# Substitutions in a minibinder against a Streptomyces CAP domain-containing protein

A histidine on a long loop lay at the centre of the site examined on the target, a CAP domain-containing protein from Streptomyces. Facing it was a helical minibinder of 83 residues. All structures and binding effects described here were computed, and none was measured experimentally.

Target sequence: MQQSSPDEILALINAEREKAGCEPLTVDPRLAAAAQAHADDMAANGLTAHTGSDGSSDLARMEKAGYSPAGPSSENVSGPGHQSSKSHVDGWMASTRGHRAAILNCTYKQTGIGTNGEYAVELFAVQSR

Starting binder sequence: QLNYNFTEKDVLRLTEDLAGIKNPKMRAKLIKKSGKKAGEVFQKLFSLPTEDEQYDYLAGIAKEDPKLFKGVADSYRSFIASQ

The two are predicted to dock like this:
């Protein structure tokens, strides 16, 4: 299987959003940096979690990257057992507890995605202050 | 939103974080390092076969015993920071 990439995940996520009648998400480089840093942290520690190894939340990581969400924000994480962009997205779309809801929430406008091996992170937000 | 002190998002995030601990040795370490009540919660949670069941279990605690839910969340965060 091919390794995951942020560009492929974005394309797959935006295809799912189009089916639901949402506008496509656009990448914010600060969100991308925060998502990539967390993917790297998860890979380095072998732990799939929203909580960073330093105890940080997704919001704290976004703020550290210079992104201060002006409205709702969310994070999807994925880990071992997913070796392709499609596998990550399919796993999130199969969820009934919030991963799918985050992807299909039409109020989000901006995203950032990071991947490292079998780990992936997607951040969702409306806009930065 | 879940009742009172904790939201549906709070429960979901803790559920996802705990489900992300796949390593049995790591699970055992979390249980051992926790206080008695939080350890029992982790042990029960890890015995549940699906993330939906794990969510429902934690959501019930958040609704009916929010002090315990906070203790469970704090135990998890302390454990992660110590790794």
């Amino acid at each position: 299987m091919q390794q995951s990439s942020p560009d492929e995940i974005l394309a797959l996520i935006n295809a799912e959003r189009e089916k639901a009648g949402c506008e496509p998400l656009t990448v914010d480089p600060r969100l991308a940096a925060a998502a990539q840093a967390h993917a790297d942290d998860m890979a380095a520690n072998g732990l799939t979690a929203h909580t960073g190894s330093d105890g940080s939340s997704d919001l704290a990581r976004m703020e550290k990257a210079g992104y201060s969400p002006a409205g709702p924000s969310s994070e999807n994480v994925s880990g071992p057992g997913h070796q392709s962009s499609k596998s990550h997205v399919d796993g999130w779309m199969a969820s009934t507890r919030g991963h799918r809801a985050a992807i299909l929430n039409c109020t989000y406008k901006q995203t950032g995605i990071g991947t490292n091996g079998e780990y992936a992170v997607e951040l969702f937000a409306v806009q930065s202050r | 939103q879940l009742n009172y002190n904790f939201t549906e998002k709070d429960v979901l995030r803790l559920t996802e974080d705990l489900a992300g601990i796949k390593n049995p040795k790591m699970r055992a370490k979390l249980i051992k390092k926790s206080g008695k009540k939080a350890g029992e919660v982790f042990q029960k949670l890890f015995s549940l076969p699906t993330e939906d069941e794990q969510y429902d279990y934690l959501a019930g605690i958040a609704k009916e015993d929010p002090k315990l839910f906070k203790g469970v969340a704090d135990s998890y965060r302390s454990f992660i920071a110590s790794q």

In the starting model, R13, E16 and D17 on binder helix 1 surrounded that histidine, target H50. Binder L12, D52 and Y55 met target R97, while binder Y76 rested against target T51. Each variant was made from, and compared with, the best design up to that point, called the template.

## R13Y

R13Y, in binder helix 1, produced a large predicted gain in affinity. The arginine had lain against target H50 and formed a salt bridge with target D58. Tyrosine packed against both residues and hydrogen-bonded to D58 and the backbone of target E75, while binder K9 acquired a salt bridge with D58. The rigid ring probably filled this space better, with its hydroxyl satisfying polar groups and the lysine taking over the charge pairing. This variant became the template.

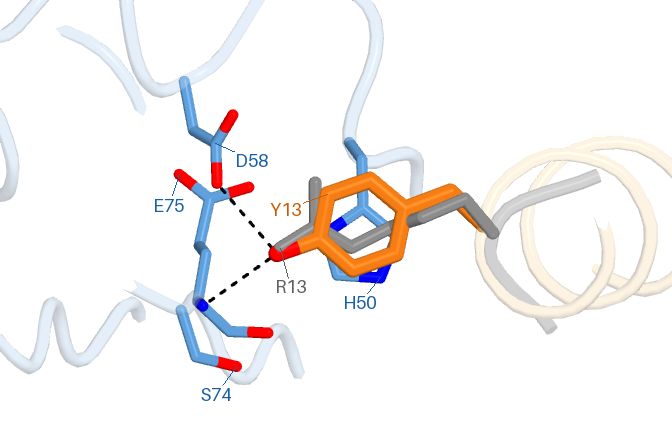
R13Y beside target H50, D58, S74 and E75, with the old side chain in gray, the new one in orange and target residues in blue. Throughout, dashed lines are the polar contacts of just the one model drawn; the text counts only contacts that most of the models share.

## D52E

Predicted affinity was essentially unchanged by D52E in binder helix 4. The aspartate had formed a salt bridge with target R97, whereas the longer glutamate found no lasting partner. Binder Y55 and D56 also lost their contacts with R97, but binder E51 now packed against it and paired with its charge, which may have offset those losses. The template kept D52.

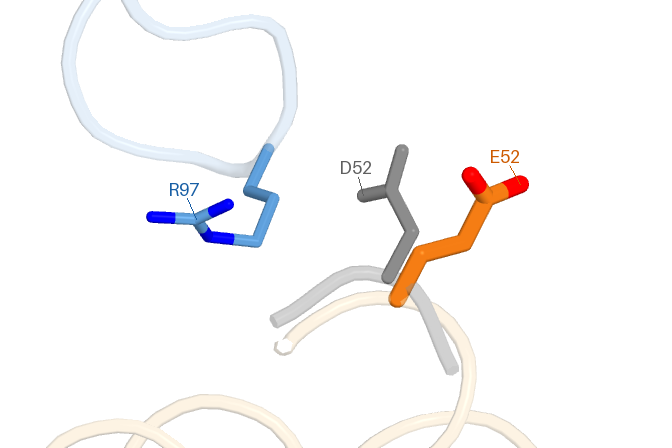
D52E shown with target R97.

## K9S

With K9S in binder helix 1, predicted affinity was lower. Lysine had supplied a salt bridge to target D58 and a hydrogen bond to the backbone of target S73. Serine made no persistent contact, presumably because it was too short to span the gap. The substitution was discarded.

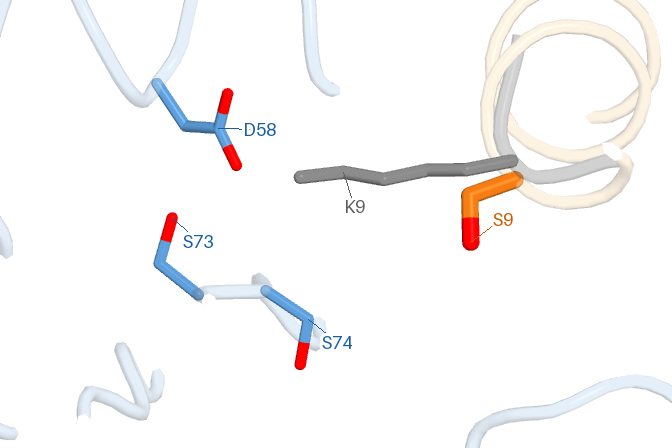
K9S shown with target D58, S73 and S74.

## I80Q

The I80Q substitution in binder helix 5 led to a predicted loss. Isoleucine had rested on target S53; glutamine instead lay against target T51 and hydrogen-bonded to its backbone. The new bond apparently did not repay the loss of a compact nonpolar group, perhaps because an amide must shed water to enter an interface. I80 was retained.

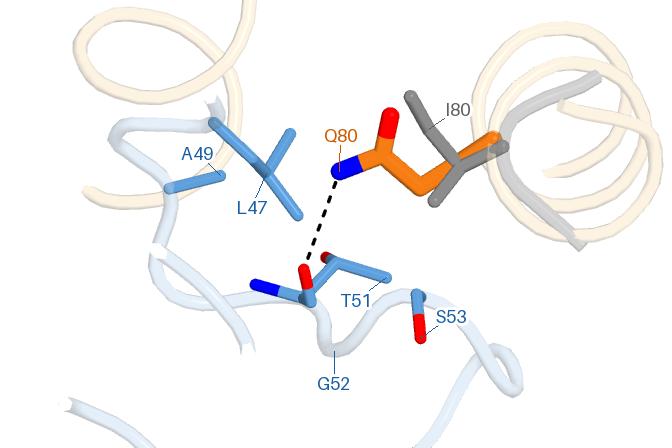
I80Q alongside target L47, A49, T51, G52 and S53.

## D17L

D17L, in binder helix 1, caused a large predicted loss. Aspartate had packed against target A49 and H50, with hydrogen bonds to the backbone of H50 and to both the backbone and side chain of T51. The variant could not be placed reliably on the target, so its contacts were unknown. A leucine side chain cannot form those bonds, which suggested that the carboxylate had anchored the binder to the loop. The template was left unchanged.

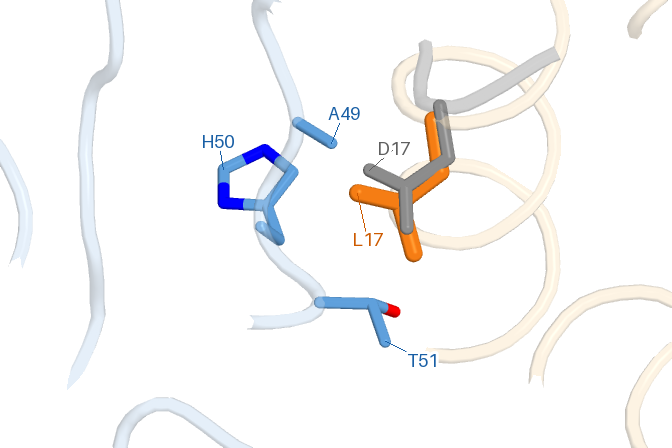
D17L superimposed on the template's pose, with target A49, H50 and T51.

## Y13S

Y13S lowered predicted affinity. At this helix 1 position, serine still touched target H50 but lacked the tyrosine's contacts with target D58 and the E75 backbone. Binder I80 picked up a contact with target T51, which was not enough to compensate. A hydroxyl alone thus seemed insufficient without the reach and surface of the ring, and Y13 stayed.

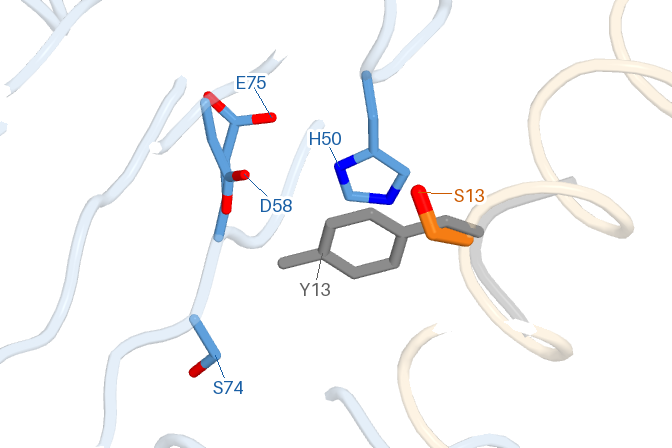
Y13S among target H50, D58, S74 and E75.

## K9R

A predicted loss followed K9R in binder helix 1. Like lysine, arginine formed a salt bridge with target D58 and a hydrogen bond to the S73 backbone, and binder R77 added a hydrogen bond to the backbone of target G55. The contacts therefore did not explain the result. Lysine remained in the template.

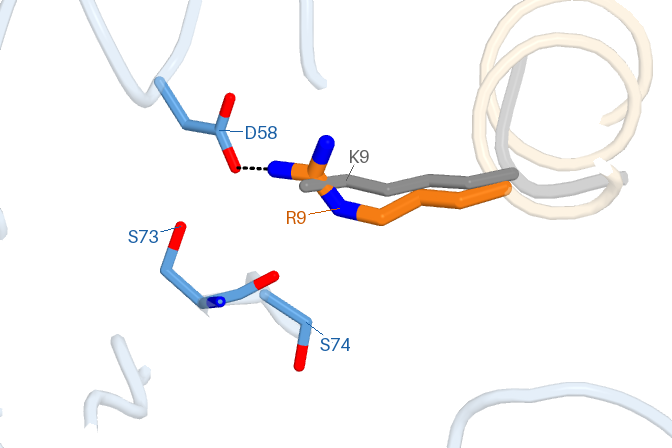
K9R next to target D58, S73 and S74.

## D56L

D56L, in binder helix 4, left predicted affinity about where it had been. The aspartate's salt bridge with target R97 disappeared, and leucine only grazed that residue. This ion pair may have contributed little because R97 had another acidic partner available in binder D52. The substitution was not carried forward.

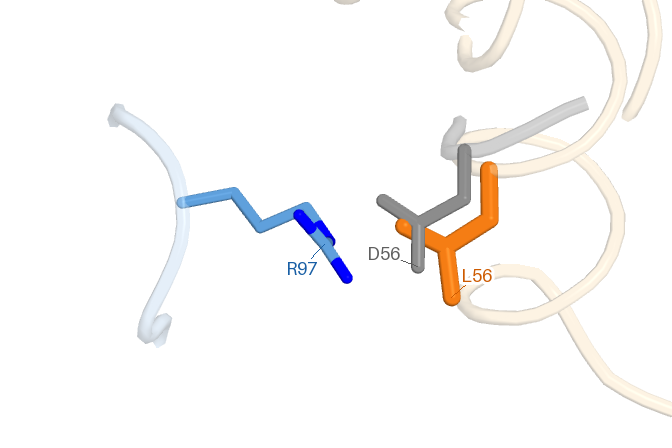
D56L shown with target R97.

## A81R

Predicted affinity was higher with A81R, near the end of binder helix 5. Alanine had scarcely reached target S53, D54 and G55, whereas arginine packed against D54 and G55. The longer side chain probably closed a gap at the edge of the interface. Its positive charge may also have suited the acidic D54, although no salt bridge was seen. The variant, R13Y+A81R, became the template.

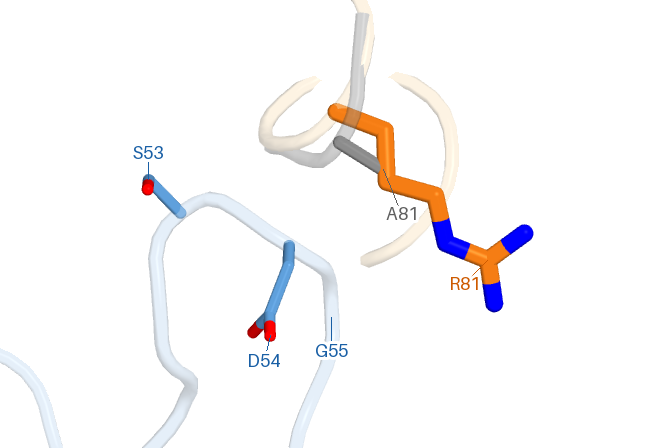
A81R beside target S53, D54 and G55.

## K9P

K9P resulted in a predicted loss. Proline kept neither the lysine's salt bridge with target D58 nor its hydrogen bond to the S73 backbone, and made no stable contact of its own. Binder Y13 also ceased to pack against D58. Lacking a backbone amide hydrogen, proline may additionally have disturbed helix 1. The variant was set aside.

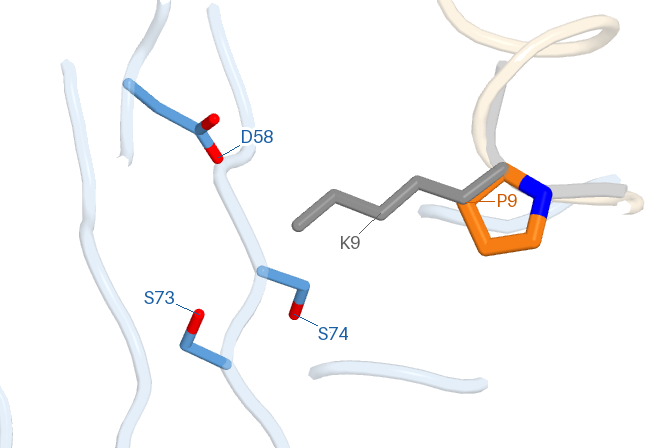
K9P near target D58, S73 and S74.

## I80S

For I80S in binder helix 5, predicted affinity was much lower. In this template isoleucine had packed against target L47 and S53, while serine only brushed T51 and G52. Binder Y76 and R77 lost their respective contacts with target T51 and G55, suggesting that the isoleucine had helped seat the helix on the loop. New contacts from binder L12 to target G98 and from binder D52 to target T96 did not make up the difference. The template kept I80.

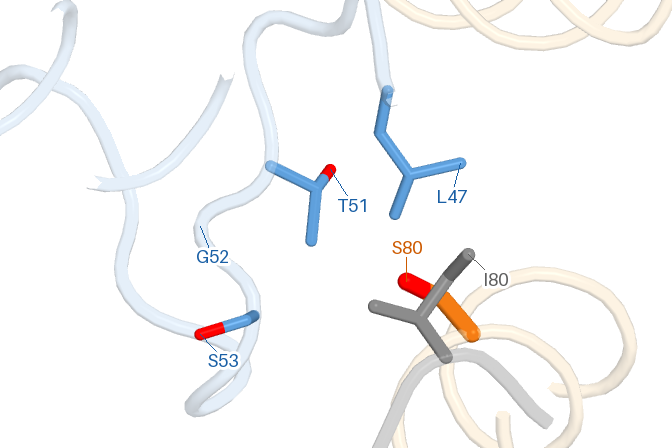
I80S shown with target L47, T51, G52 and S53.

## R81D

R81D brought a large predicted loss. Where arginine had extended from helix 5 to lie against target D54 and G55, aspartate made only glancing contact with these residues and S53. Alanine had been similarly out of reach, but aspartate also placed a negative charge near D54, so repulsion plausibly added to the cost of the missing packing. R81 was retained.

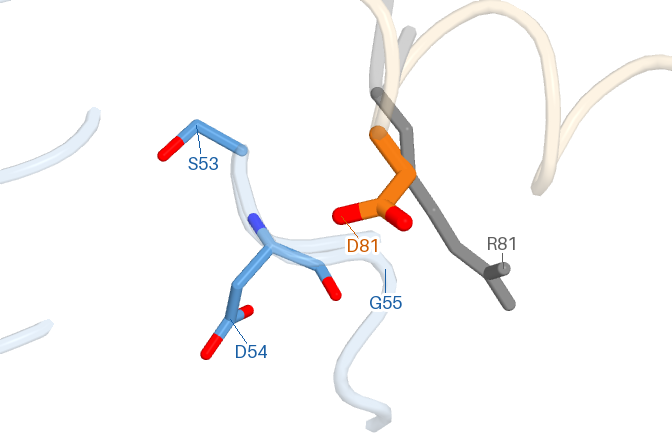
R81D alongside target S53, D54 and G55.

## G20N

G20N, in binder helix 1, yielded a predicted gain. Glycine, with no side chain, had made only marginal contact with target L47 and T48. Asparagine packed against T48 and hydrogen-bonded to its backbone, probably extending the hold on the loop that binder D17 provided one helical turn away. The template became R13Y+G20N+A81R.

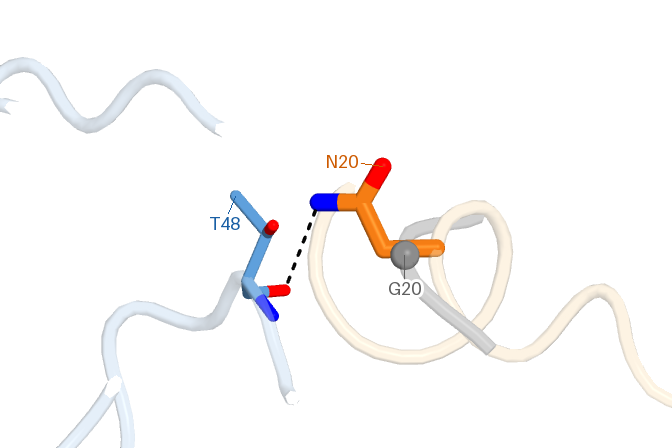
G20N beside target T48.

## L12D

L12D in binder helix 1 made no appreciable difference to predicted affinity. Leucine had packed against target R97, and aspartate formed a salt bridge with it instead. Arginine offers both a hydrocarbon stem and a charged tip, and the two ways of engaging it appeared to be of similar value. L12 stayed in the template.

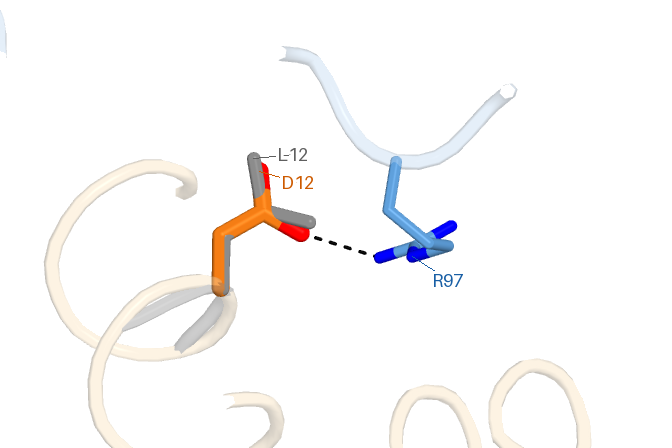
L12D next to target R97.

## I80Y

Predicted affinity fell sharply with I80Y in binder helix 5. Isoleucine had rested on target S53, whereas tyrosine spread across L47, A49, T51, G52 and S53 and hydrogen-bonded to the T51 backbone. These broader contacts did not account for the loss, though the bulky ring may have crowded the space between helix and loop. The substitution was not adopted.

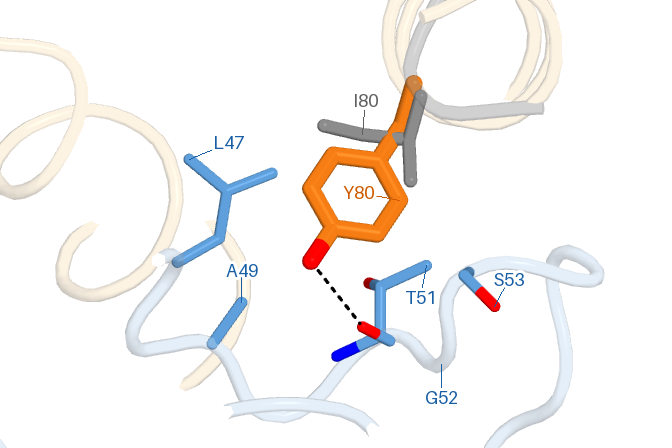
I80Y among target L47, A49, T51, G52 and S53.

## N20V

The N20V variant showed a large predicted loss. Valine hardly reached target T48, giving up both the asparagine's packing and its hydrogen bond to the backbone. Its short, branched side chain has no polar group, and may also have been poorly accommodated in this part of binder helix 1. N20 was kept.

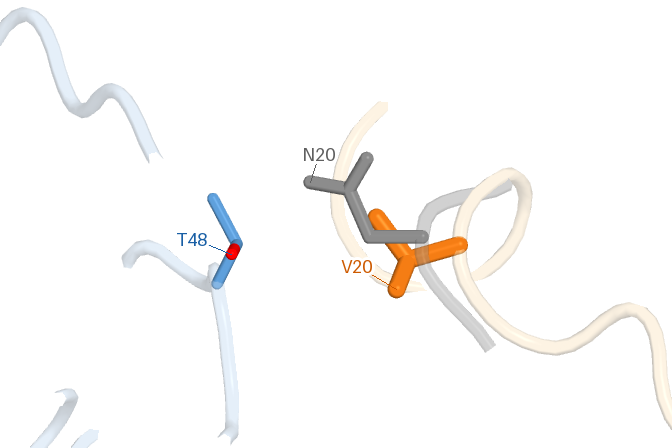
N20V shown with target T48.

## R13Y+G20N+A81R

The best design overall was R13Y+G20N+A81R. Its predicted affinity was much higher than that of the starting binder, and its interface was modelled with confidence.

Final binder sequence: QLNYNFTEKDVLYLTEDLANIKNPKMRAKLIKKSGKKAGEVFQKLFSLPTEDEQYDYLAGIAKEDPKLFKGVADSYRSFIRSQ

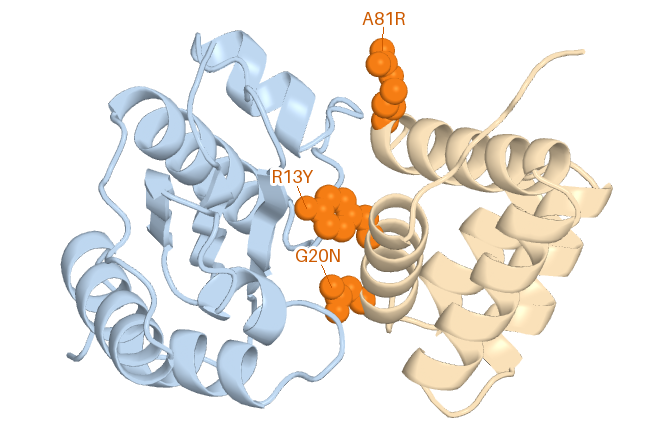
The whole final complex, with the target in pale blue, the binder in pale orange and the side chains of R13Y+G20N+A81R as orange spheres.

The predictions favored a binder that engaged the target loop from L47 to G55 with helices 1 and 5, often through the loop's backbone. On helix 1, they preferred tyrosine at position 13, against target H50 and D58, with aspartate at 17 and asparagine at 20 to hydrogen-bond to the loop. Position 9 did best with lysine, which even arginine did not match. Binder E16 hydrogen-bonded to target H50 and H99, but was never varied.

On helix 5, the predictions favored a medium-sized nonpolar side chain, isoleucine, at position 80, and a long, positive one, arginine, at 81, which in the final model also hydrogen-bonded to the backbone of target D54. Binder positions 12, 52 and 56, around target R97, tolerated the single substitutions tried but gained nothing from them.

The changes to avoid, by these predictions, were nonpolar side chains at binder positions 17 and 20, a small residue at 13, replacement of the lysine at 9, a polar or bulky aromatic residue at 80, and a negative charge at 81. Added contacts alone did not ensure higher predicted affinity; they seemed to help when the side chain's size and chemistry also suited that part of the target.